Designing a minibinder against a DUF6894 protein

The target is a DUF6894 domain-containing protein from Alphaproteobacteria.

Target sequence: MPRFFFHIRDSDSFEIDPEGVEFDSVEDAIVDAKAAAREMMAEMLRTGQPLDGQRFEIADERGRVIEILPFRSVLNLQ

Starting binder sequence: DEDDARRFLERLGERLLELIDELEENEEVQEAAARIRAALFRVLREFEDDGGDGGSVSEIVSKYRQILFKIIRLKRRVQRQ

The two are predicted to dock like this:
């Protein structure tokens, strides 16, 4: 199974995912990333952290960024 | 101002420890949760050793976010089984 890396970027920082997670497809990885972003934002709000444009940069094993998922995009219901 | 930031970081660390404790109750992921705890402890030690001025609050918070992501990823792995 291909391995995907979920790096976290915001305006001031970039945190590497050194481990990654295996999924059957990039589509499955994106679905999981959306759920994770939702859970991360819930905890960030609970602890008073600002929602300052954090995003996942989903990369493959070669380091190519194949998808950029802004955390707030999963809350866009309008 | 510095005292408020220190308390904020302490609350974040305490919350992360609570989440890790919940995961460690699950024997399937106990070892992985322990590794996340070790990673968090390194961030906490780094913060304490520098007296809170060796790194910016935003830098520490970004490290805490990656710890939180590891916790959530492990939690989701358990749910997927």
């Amino acid at each position: 199974m291909p391995r995907f890396f979920f790096h976290i970027r915001d305006s001031d920082s970039f945190e590497i995912d050194p481990e990654g997670v295996e999924f059957d497809s990039v589509e499955d990885a994106i679905v999981d990333a959306k759920a994770a972003a939702r859970e991360m934002m819930a905890e960030m709000l609970r602890t008073g952290q600002p929602l300052d444009g954090q995003r996942f940069e989903i990369a493959d094993e070669r380091g190519r960024v194949i998808e950029i998922l802004p955390f707030r995009s999963v809350l866009n219901l309008q | 101002d510095e005292d408020d930031a220190r308390r904020f970081l302490e609350r974040l660390g305490e919350r992360l420890l609570e989440l890790i404790d919940e995961l460690e109750e699950n024997e399937e992921v106990q070892e992985a949760a322990a590794r996340i705890r070790a990673a968090l402890f390194r961030v906490l030690r780094e913060f304490e050793d520098d007296g809170g001025d060796g790194g910016s609050v935003s830098e520490i918070v970004s490290k805490y976010r990656q710890i939180l992501f590891k916790i959530i990823r492990l939690k989701r792995r358990v749910q997927r089984q």

All structures and binding outcomes here are computed predictions, and none has been measured in an assay.

The first step makes L68→Y in helix 3 of the starting binder, our initial template. The leucine rests against target M40 and E43. The mutant is predicted to bind far worse and is discarded. It cannot be placed reliably on the target, so we can only suspect that tyrosine is too bulky here.

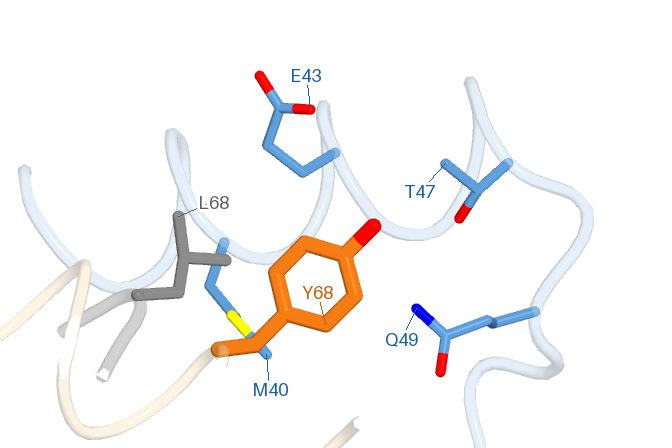
L68→Y beside target M40, E43, T47 and Q49, with the old side chain gray, the new one orange and target residues blue. Here and below, any dashes link polar atoms that lie close in one sampled model; the description keeps to bonds found in a majority of the models.

Next comes F69→Y in helix 3, where phenylalanine sits among target F6, I8, M40 and F56. This is predicted to strengthen binding, and the mutant becomes the template. Tyrosine keeps those contacts and hydrogen bonds to target D17, while binder R65 gains a hydrogen bond to target S13. A ring with a polar tip probably suits this hydrophobic patch and its acidic rim.

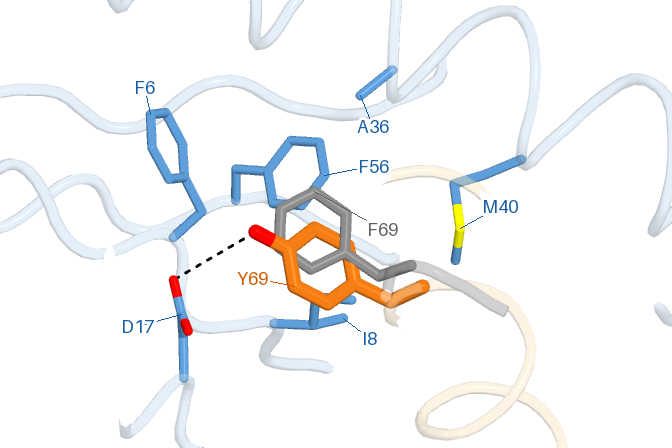
F69→Y among target F6, I8, D17, M40 and F56.

I72→L alters a helix 3 residue touching target A36, E39 and M40. The design ranks lower, so isoleucine stays. Leucine loses A36, and several contacts shift elsewhere. Since the two side chains are equal in size, their branching likely matters.

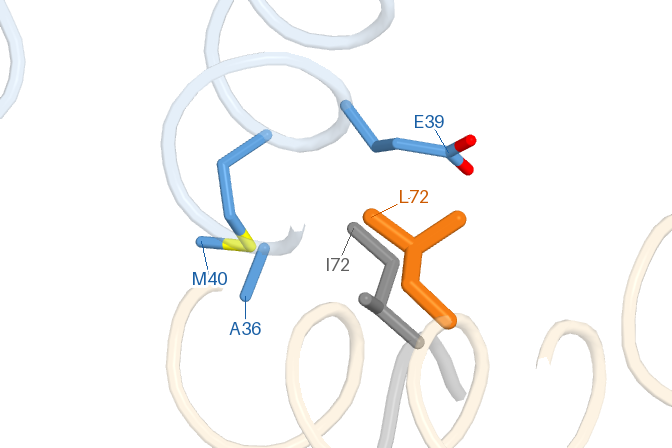
I72→L with target A36, E39 and M40.

K63→A shortens a helix 3 lysine with no stable target partner in this template. Predicted binding is about the same, and the template stands. Alanine also finds no partner, so little seems to be at stake.

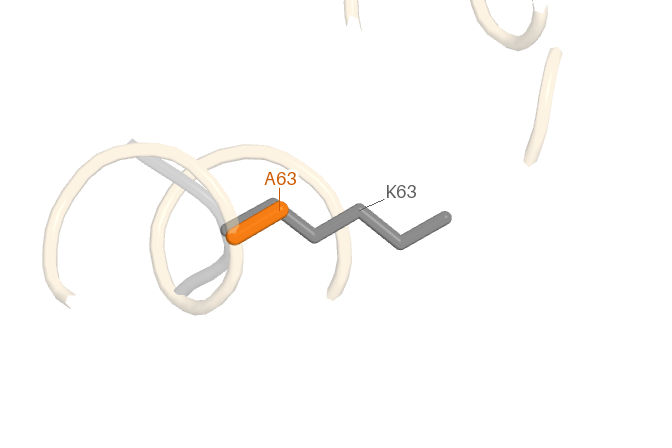
K63→A, with no target residue near enough to draw.

In helix 1, F8→L replaces a ring lying against target loop residues G48 and Q49. The mutant ranks about level and is not adopted. Leucine keeps only Q49, suggesting that the G48 contact is dispensable.

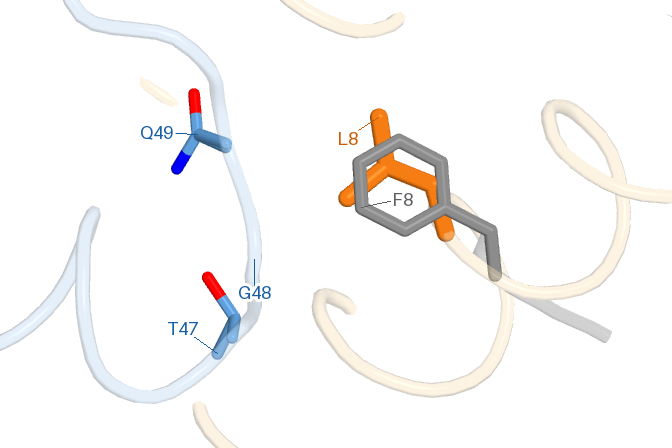
F8→L beside target T47, G48 and Q49.

Q79→R changes a helix 3 glutamine that just grazes target E39. Predicted binding hardly moves, and glutamine stays. Arginine makes no lasting contact, a reminder that a nearby opposite charge does not guarantee a salt bridge.

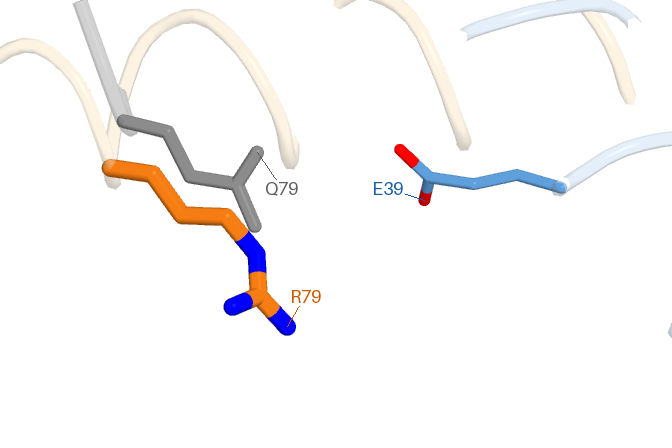
Q79→R near target E39.

The next step is Q66→M, where the helix 3 glutamine leans on target E15. The mutant is expected to be a stronger binder and becomes the template, carrying Y69 with it. Methionine keeps E15 and also reaches target I8 and D17, plausibly extending the nonpolar packing around binder Y69. Other shifts may contribute: Y69 now touches target A36, and binder R73 trades target D32 for D17.

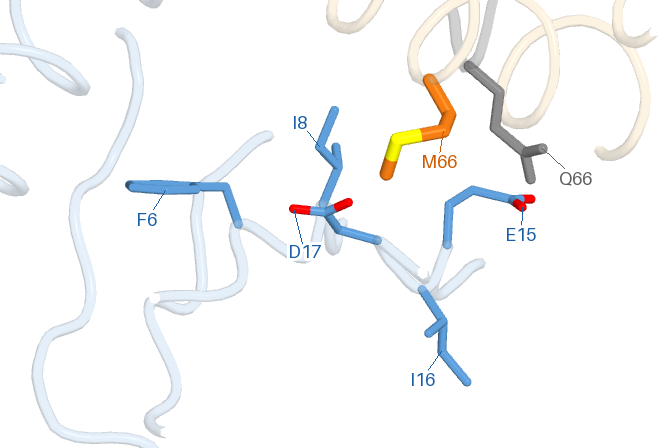
Q66→M with target I8, E15, I16 and D17.

R65→L replaces a helix 3 arginine that forms a salt bridge with target D10 and touches M40 and Q54. It is predicted to weaken binding greatly, so arginine stays. Leucine contacts target I8, M40, M44, L51, Q54 and F71, but the salt bridge is gone and binder S62 loses its hydrogen bond to target E15. Broader hydrophobic contact apparently cannot repay these polar losses.

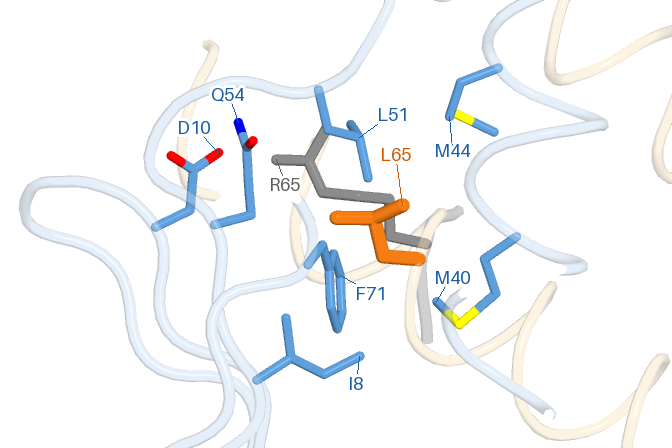
R65→L amid target I8, D10, M40, M44, L51, Q54 and F71.

Back in helix 1, L12→D changes a leucine lying against target T47 and Q49. The mutant is predicted to bind worse and is dropped. Aspartate hydrogen bonds to both residues, but these bonds probably do not cover the cost of stripping water from its charge.

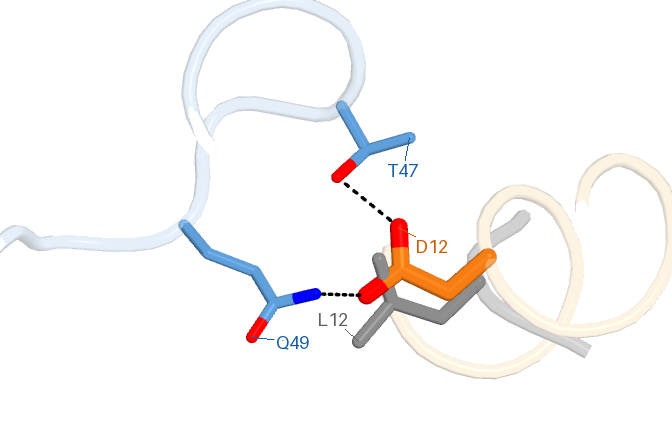
L12→D beside target T47 and Q49.

R15→F replaces a helix 1 arginine that pairs with target E43 and touches T47 and the like-charged R46. This design ranks lower and is set aside. Phenylalanine retains only T47, so the E43 salt bridge seems worth more than any relief from repulsion.

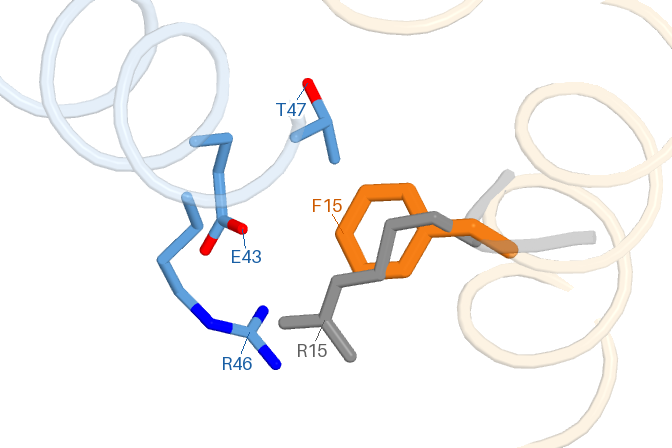
R15→F with target E43, R46 and T47.

K63→E returns to the helix 3 lysine, which in the current template forms a salt bridge with target E15. The mutant is expected to be a weaker binder, and lysine stays. Glutamate puts a negative charge beside E15, and binder Y69 loses target A36. Since alanine was tolerated, albeit in an earlier template, repulsion is a likelier cause than a need for lysine.

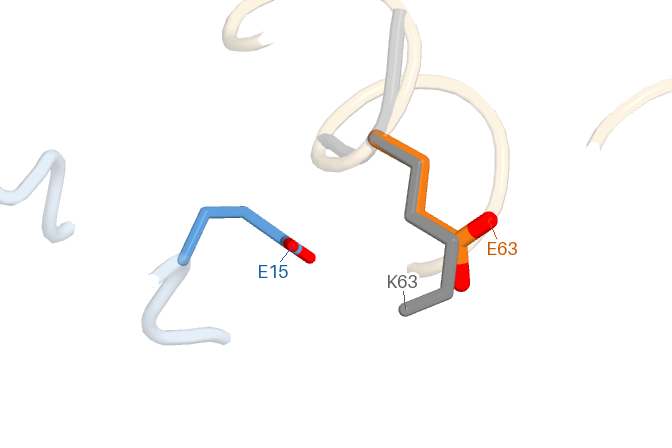
K63→E next to target E15.

R73→S trims a helix 3 arginine that pairs with target D17 and E19 and lies against V21. Predicted binding is essentially unchanged, and the template stands. Serine only brushes V21, but binder K70 now pairs with both acids and binder R35 with E19. These substitutes probably make up for the loss.

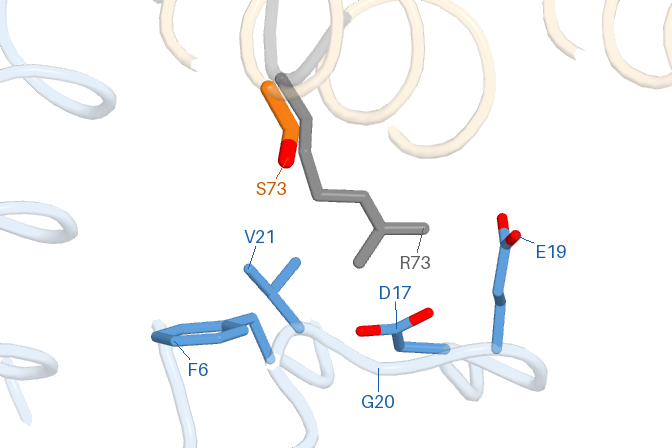
R73→S near target D17, E19 and V21.

R11→A removes a helix 1 arginine that has no consistent target contact in this template. The design ranks about the same and is not kept. Alanine likewise stays clear, as expected of a peripheral position.

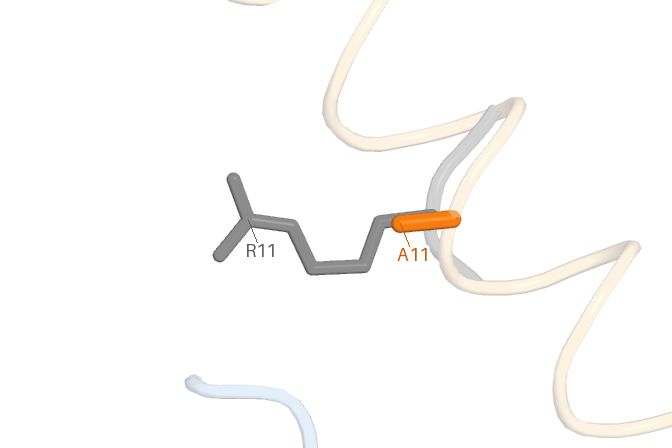
R11→A, with no target residue within drawing range.

In helix 3, K75→R exchanges a lysine that forms a salt bridge with target E39. The mutant is predicted to bind about equally well, so lysine remains. Arginine makes the same bridge, suggesting that either positive side chain serves.

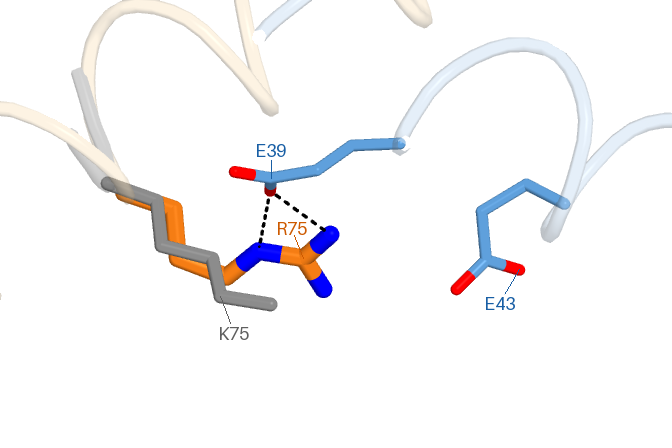
K75→R with target E39 and E43.

S58→N changes a helix 3 serine with no regular target partner. The ranking holds steady, and serine stays. Asparagine just skims target D12, apparently too lightly to matter.

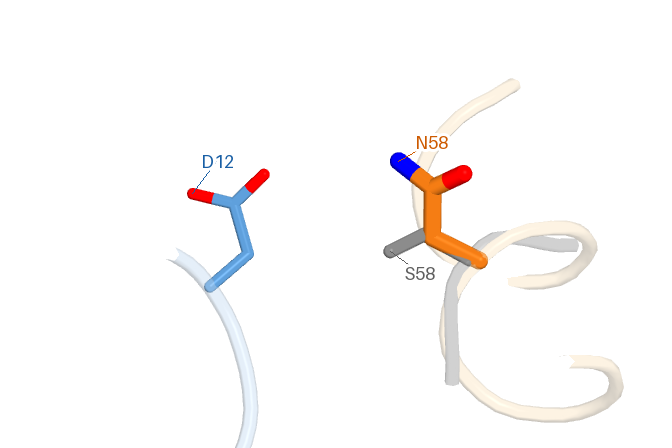
S58→N near target D12.

S58→E puts an acid in place of that same unengaged serine. Predicted binding is again similar, and the template is unchanged. Glutamate lies near target D10 and D12, and the contacts do not explain why these like charges are tolerated.

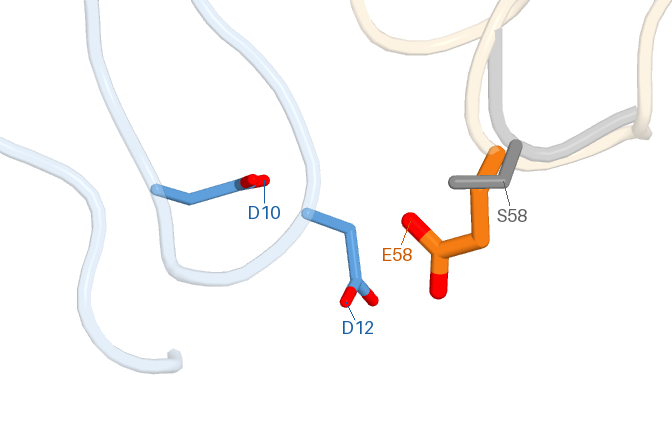
S58→E near target D10 and D12.

R76→W replaces a helix 3 arginine that forms salt bridges with target D32 and E39 and touches A36. The design ranks far lower and is rejected. Tryptophan lies against target A35, A36 and E39 but cannot balance either acid's charge, which likely accounts for the drop.

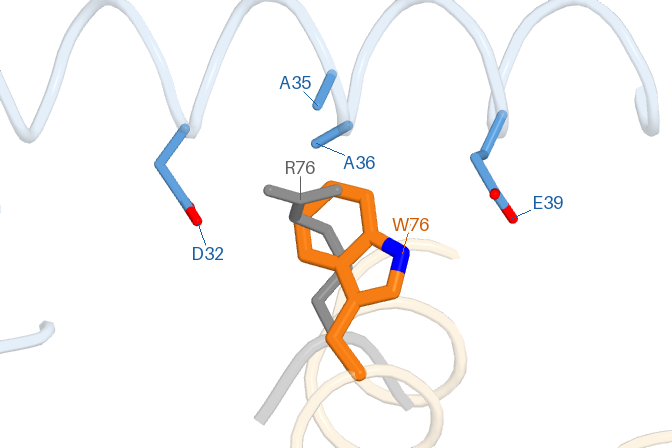
R76→W with target D32, A35, A36 and E39.

Y69→R replaces the helix 3 tyrosine, now nestled among target F6, I8, A36, M40 and F56. The mutant is predicted to bind far worse, so tyrosine stays. Arginine hydrogen bonds to the target backbone at F6, E15 and I16 but gives up packing against F6, A36 and F56, while binder M66 loses target I8 and D17. A flexible, charged chain is probably a poor substitute for a ring in this hydrophobic patch.

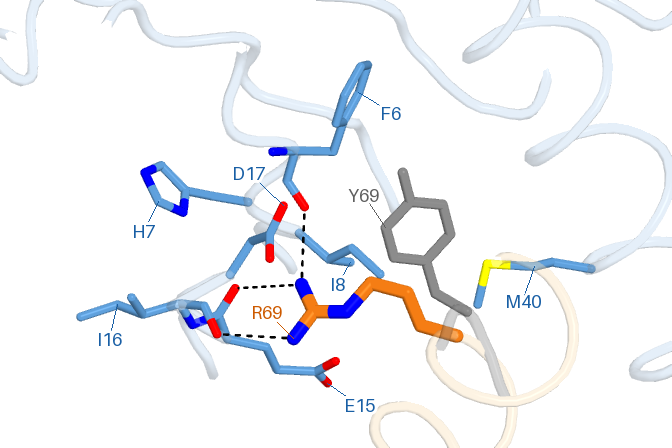
Y69→R among target F6, I8, E15, I16, D17 and M40.

The best design carries F69→Y and Q66→M. It is predicted to bind far better than the starting binder, with a confidently modelled interface.

Final binder sequence: DEDDARRFLERLGERLLELIDELEENEEVQEAAARIRAALFRVLREFEDDGGDGGSVSEIVSKYRMILYKIIRLKRRVQRQ

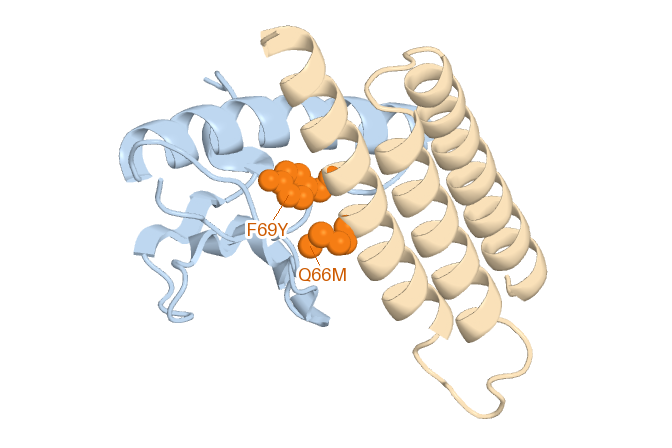
The final complex, with the target pale blue, the binder pale orange and the side chains changed by F69→Y and Q66→M as orange spheres.

For this target, the predictions favor a binder whose helix 3 presents a closely fitted, largely nonpolar center. Tyrosine at 69 covers target F6, I8, M40 and F56, and methionine at 66 extends that packing. Leucine at 68 and isoleucine at 72 fit the target helix around M40. Helix 1 adds nonpolar contact near target Q49, with leucine at 12 and either phenylalanine or leucine at 8.

Around this center, the predictions favor positive side chains facing the target's acids, especially arginine at 65 for D10, at 76 for D32 and E39, and at 15 for E43. Binder position 75 accepts lysine or arginine, and positions 11, 58, 73 and 79 tolerate the mutations tried. The predictions argue against trading the key arginines for hydrophobic residues, placing an acid at 12 or 63, putting arginine at 69, or reshaping 68 and 72 with tyrosine and leucine respectively.